# A minibinder for a Blattodea deoxynucleoside kinase domain

The target is a deoxynucleoside kinase domain-containing protein from Blattodea.

Target sequence: MESHIKSIQEDAIVKPFRVSVEGNIGAGKSTFIKHFCTFPDVDIHMEPVSEWCSLRGHNLLELLYKDLNRWNFMFQNYVQLSRLKTQMHKTKRRVLMFERSLQNNRFCFVEMSHNNGQLLDVEYVVLCKLYDWIEQNFDIHLDLIVYLRSSPEVCYERIQRRRRPEEITMSLSYLKELHESYEEWLLQAQTPAPVLVIDANKELDEVRQLCFQNQSYILGHSNMHLNPVMQSQLKKM

Starting binder: MSPEEEFDRLLAKIQKEFSEKGSNSILKFLIEYFELMLEAPSKKSSSKYSEDERKEMFRVLLDLFEEMVDEVIEIRE

All structures and effects described here were computed, and none was confirmed by experiment.

## The central face of helix 3

Step 1 introduced V60A+E67Y into the starting binder, the initial baseline, and predicted binding was greatly reduced. Binder V60 had rested against target H58, W71 and M74, while E67 had touched target L55 and formed a salt bridge with R56. The variant could not be placed reliably on the target. Lost nonpolar bulk, lost charge or both may have been responsible.

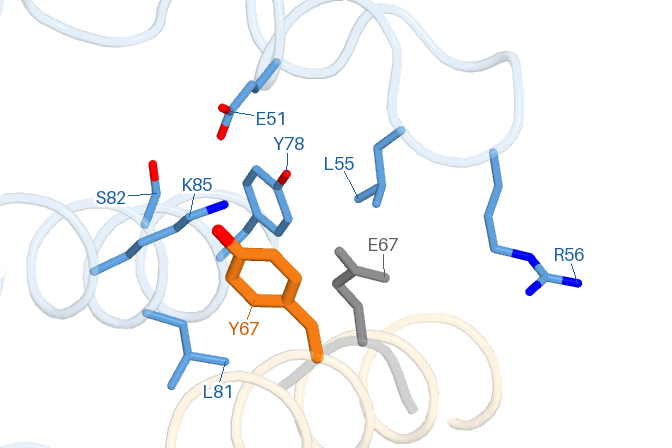
E67Y near target L55, R56 and Y78, with the old side chain in gray, the new one in orange and target residues in blue. Dashes in these pictures mark polar contacts in a single prediction; the description keeps to bonds found in a majority of the models.

In step 2, L61D+D63I underperformed in silico. Binder D61 kept leucine's contact with target M74 and added a salt bridge to R70, whereas I63 still touched target R56 but lost aspartate's hydrogen bond to H58. The binder shifted, and its Y49 and E53 lost side-chain contacts with target R70. The new salt bridge thus came at the expense of an existing one.

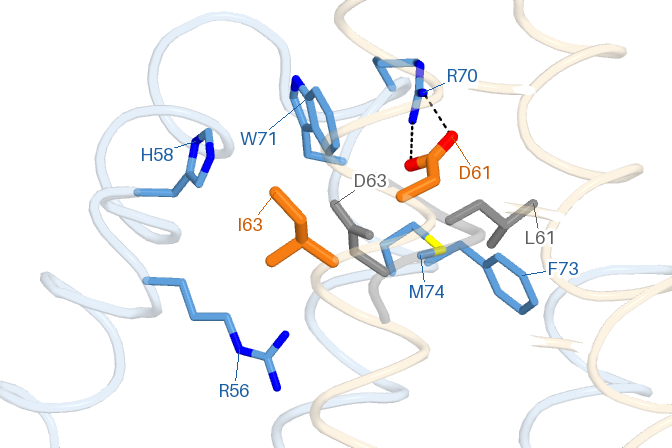
L61D and D63I beside target R56, H58, R70 and M74.

## The target surface around N69, R70 and E123

Y33F+E53P, in step 3, was predicted to be strongly deleterious. Binder Y33 had lain against target F73, V122 and E123, and E53 had held target R70 through a salt bridge and a backbone hydrogen bond. No dependable binding geometry emerged. Phenylalanine lacks tyrosine's hydroxyl, and proline removes a charge and can distort a helix, so either could have contributed.

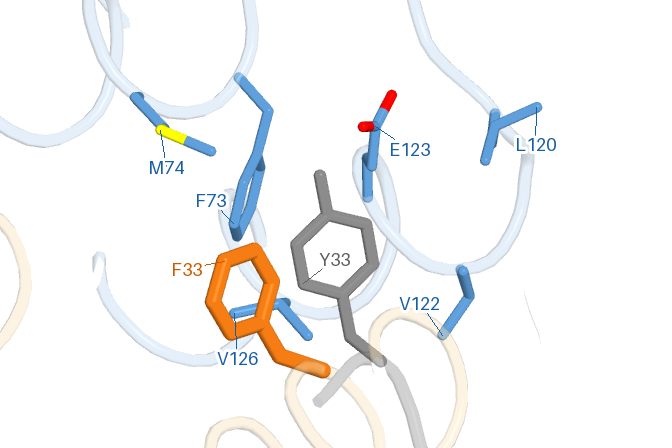
Y33F, overlaid on the baseline pose, near target F73, V122 and E123.

Step 4 tested Q15R+K44R, and predicted affinity rose. Binder position 15, in helix 1, made no lasting contact before or after. Loop residue K44 had made none either, but R44 formed a salt bridge with target E123, hydrogen-bonded to the N69 backbone and touched L120. Arginine's broad guanidinium group can serve several partners at once, making it the likelier contributor, although it was not tested alone.

Elsewhere, binder Y33 gained a hydrogen bond to the target V126 backbone and contact with N77, while binder E53 lost its salt bridge. Both mutations entered the baseline.

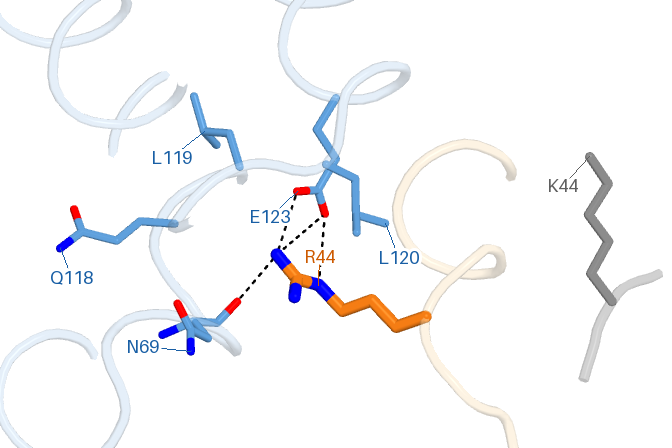
K44R near target N69, L120 and E123, with the old binder overlaid on the new pose.

With R44S+E56I in step 5, predicted affinity fell sharply. Besides the contacts of R44, the baseline had a salt bridge from binder E56, in helix 3, to target R70, and contact between E56 and target W71. The variant had no reliable pose, plausibly because neither serine nor isoleucine can pair with a charged group.

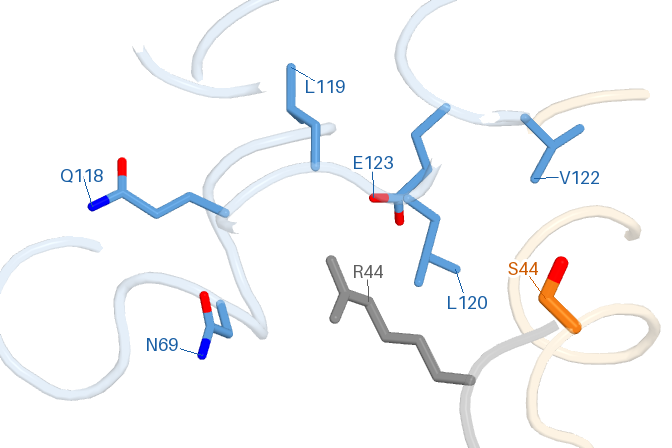
R44S, overlaid on the baseline pose, near target N69, L120 and E123.

## The target's R56 loop and the face of helix 2

Step 6, L61M+D63Y, left predicted binding essentially unchanged, so the baseline stood. Binder M61 only grazed target M74. Y63 lost the hydrogen bond to target H58 but lay across L55, R56 and H58, and binder D70 and E71 lost their salt bridges. Broader aromatic packing may have offset these losses; the H58 hydrogen bond was apparently dispensable here.

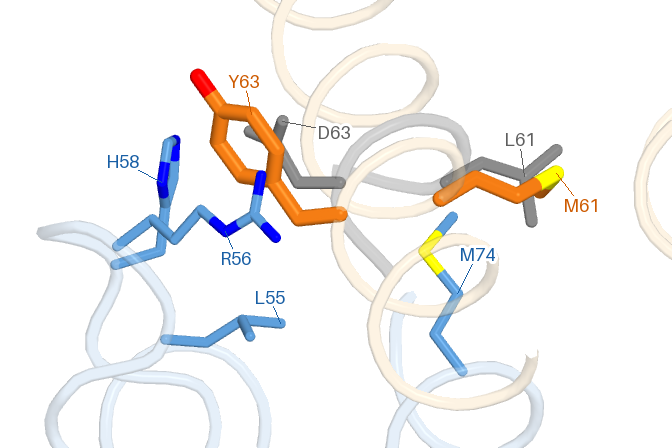
L61M and D63Y among target L55, R56, H58 and M74.

In step 7, Y33V+L36F underperformed badly in silico. Binder Y33 had hydrogen-bonded to target N77 and the V126 backbone while packing against L130, but valine reached only V126. Binder L36 had touched target V126 and K129, whereas phenylalanine left K129 and spread toward F73, V122 and E123. The added ring apparently could not replace what tyrosine had supplied.

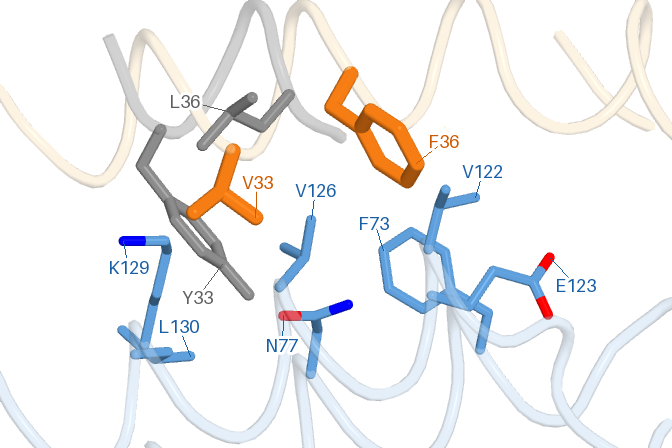
Y33V and L36F near target F73, N77, V126 and K129.

Step 8 made Y33Q+E67T, which was predicted to diminish binding. Binder Q33 merely brushed target N77, V126 and L130, without tyrosine's hydrogen bonds. T67 still touched target L55 but exchanged the R56 salt bridge for a hydrogen bond. Polarity alone seemed insufficient, though the cost could not be divided between the two sites.

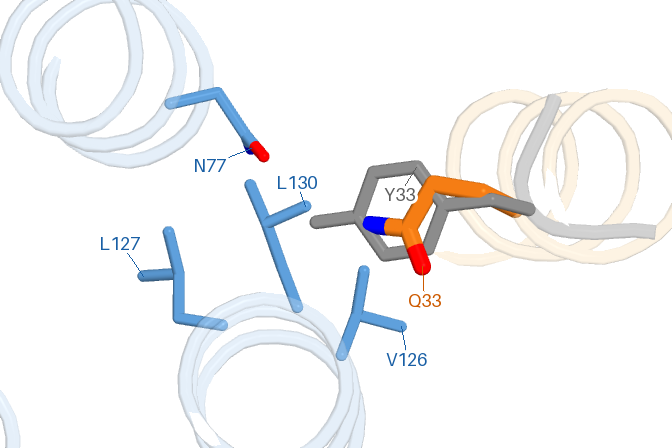
Y33Q facing target N77, V126 and L130.

## The end of helix 3 and the charged rim

D8E+I75L, in step 9, outperformed the baseline in silico. Binder position 8, in helix 1, had no persistent target contact with either residue, and L75 met the same nonpolar patch as isoleucine: target L84, M88 and F138. The contacts did not explain the gain. Glutamate and leucine generally favor helices more than the residues they replaced, which may have helped. Both were carried forward.

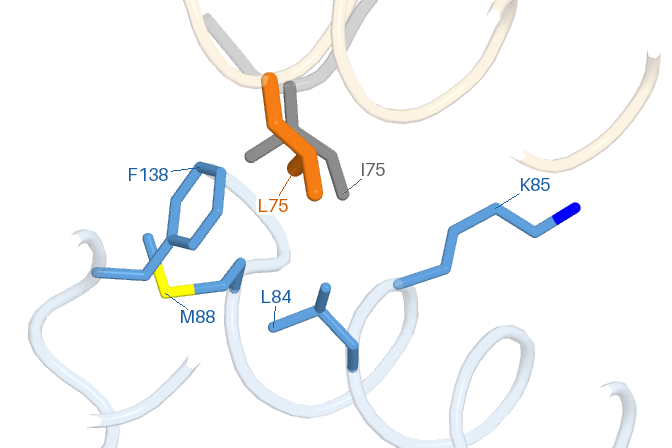
I75L against target L84, M88 and F138.

Step 10, L36E+D70E, was predicted to be neutral and was not retained. Binder E36 preserved contact with target V126 and K129 and added a salt bridge to the latter, while E70 kept aspartate's bridge to target R56. An exposed ion pair competes with water, which may be why an extra one brought no net benefit.

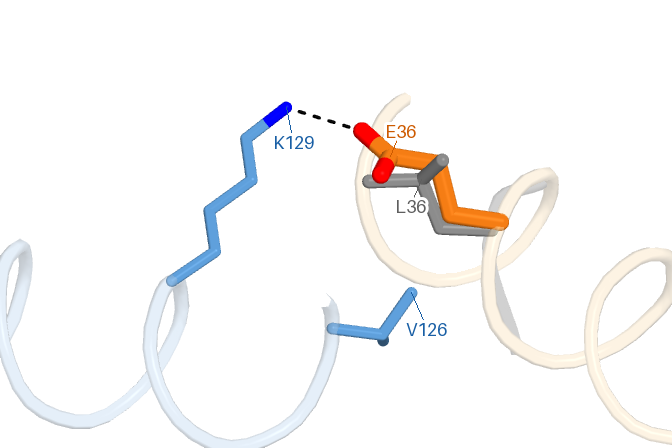
L36E beside target V126 and K129.

In step 11, K43F+E67D reduced predicted binding. Binder F43, at the end of helix 2, touched target V122 as lysine had. D67 kept the salt bridge to target R56 but no longer reached L81, and binder A40 lost contact with target V122 and E123. Glutamate's length may matter alongside its charge, although K43F could also have been responsible.

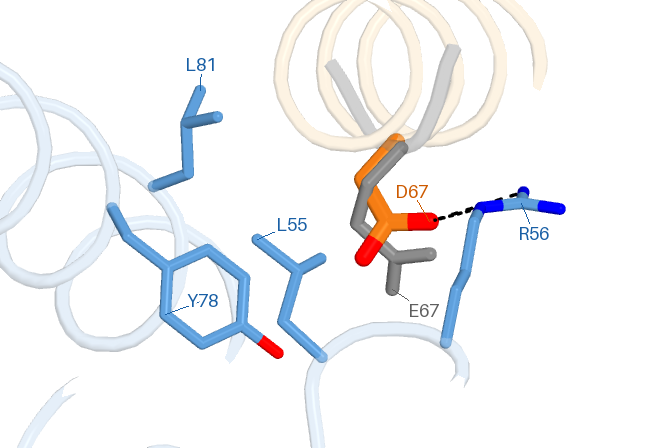
E67D near target L55, R56 and L81.

## Packing near target V126 and K129

Step 12, L36I+D63E, was predicted to be highly deleterious. Binder I36 retained leucine's partners, target V126 and K129. E63 stayed against target R56 and H58 but lost the hydrogen bond. Since step 6 had tolerated losing that bond, these modest contact changes did not account for so large a drop.

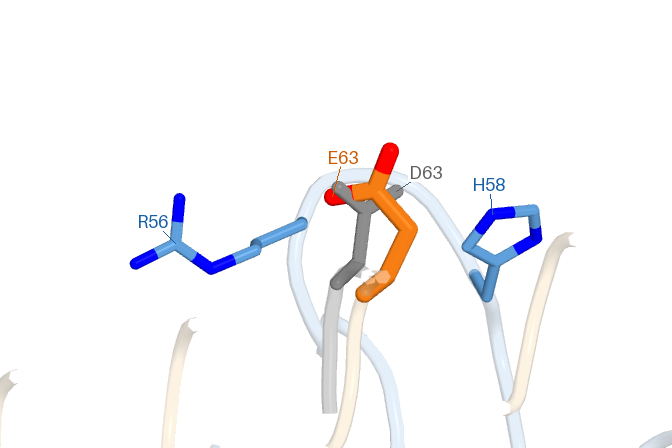
D63E beside target R56 and H58.

Predicted affinity fell steeply with F29M+L36V in step 13. In helix 2, binder M29 touched target L130 and W133 as phenylalanine had, but the shorter V36 missed K129. Binder Y33 lost its backbone hydrogen bond, and A40 and K43 lost target V122. A poorer fit along the whole helix was a plausible cause, traceable to neither mutation alone.

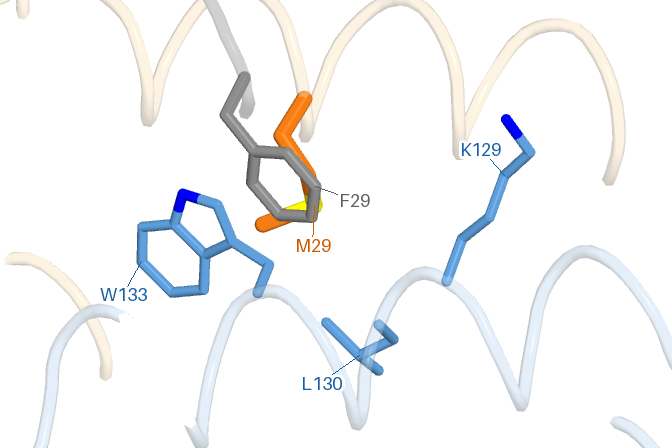
F29M near target L130 and W133.

## The binder loop and the start of helix 3

Step 14 combined R44Y+E53L, and predicted binding was severely reduced. Binder Y44 packed against target L120 and V122 but lacked arginine's salt bridge to E123 and its hydrogen bonds to the N69 and Q118 backbones. L53 touched target R70 without the earlier backbone hydrogen bond, and binder E56 lost its bridge to that arginine. Packing seemed a poor substitute for this polar network.

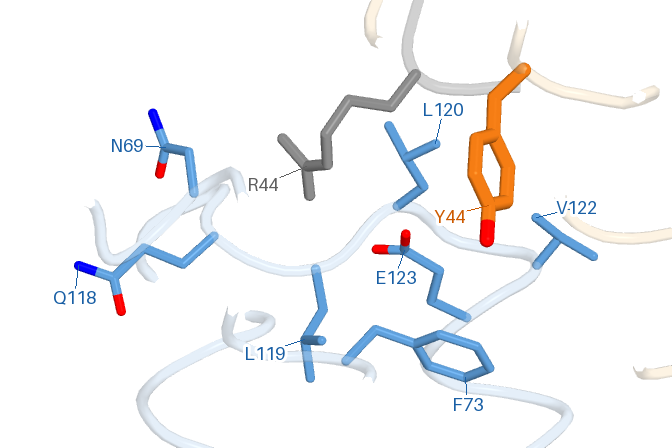
R44Y near target N69, Q118, L120 and E123.

In step 15, E53Q+R59K was predicted to be neutral. Binder Q53 kept both the packing and the backbone hydrogen bond with target R70, and position 59 only skimmed target H58 with either side chain. The charge of E53 appeared unnecessary, consistent with the earlier loss of its salt bridge. The baseline was kept.

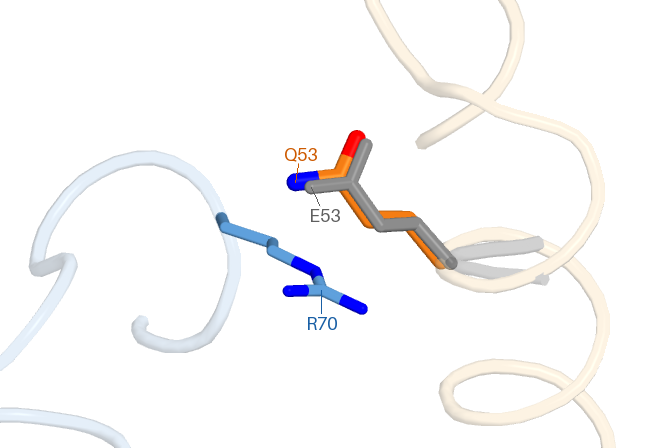
E53Q beside target R70.

## The complex as a whole

The best design carried D8E+Q15R+K44R+I75L and outperformed the starting binder in silico, with a confidently modelled interface.

Final binder: MSPEEEFERLLAKIRKEFSEKGSNSILKFLIEYFELMLEAPSKRSSSKYSEDERKEMFRVLLDLFEEMVDEVIELRE

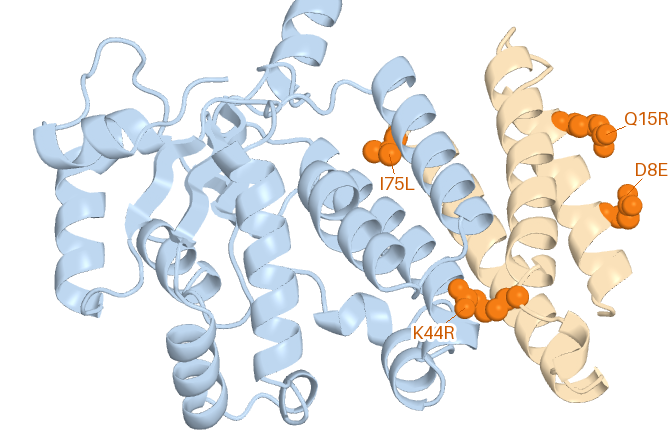
The final complex, with the target in pale blue, the binder in pale orange and side chains differing from the start as orange spheres.

Because mutations came in pairs, each preference remains an inference. The predictions favored arginine at binder position 44, linking target E123 with the N69 and Q118 backbones, and tyrosine at 33, combining packing with hydrogen bonds to target N77 and V126. They also favored glutamates at binder 56 and 67, facing target R70 and R56 respectively.

Nonpolar side chains filled much of the remaining modelled interface: binder F29 against target L130 and W133, V60 and L64 around target M74, and L75 against target L84, M88 and F138. Binder position 36 accepted leucine or glutamate, 53 glutamate or glutamine, and 63 aspartate or tyrosine.

The predictions argued against shrinking binder Y33 or V60, replacing R44, shortening E67, removing the charge at 56, or placing valine, isoleucine or phenylalanine at 36. They favored preserving shape and hydrogen-bonding reach over simply adding salt bridges.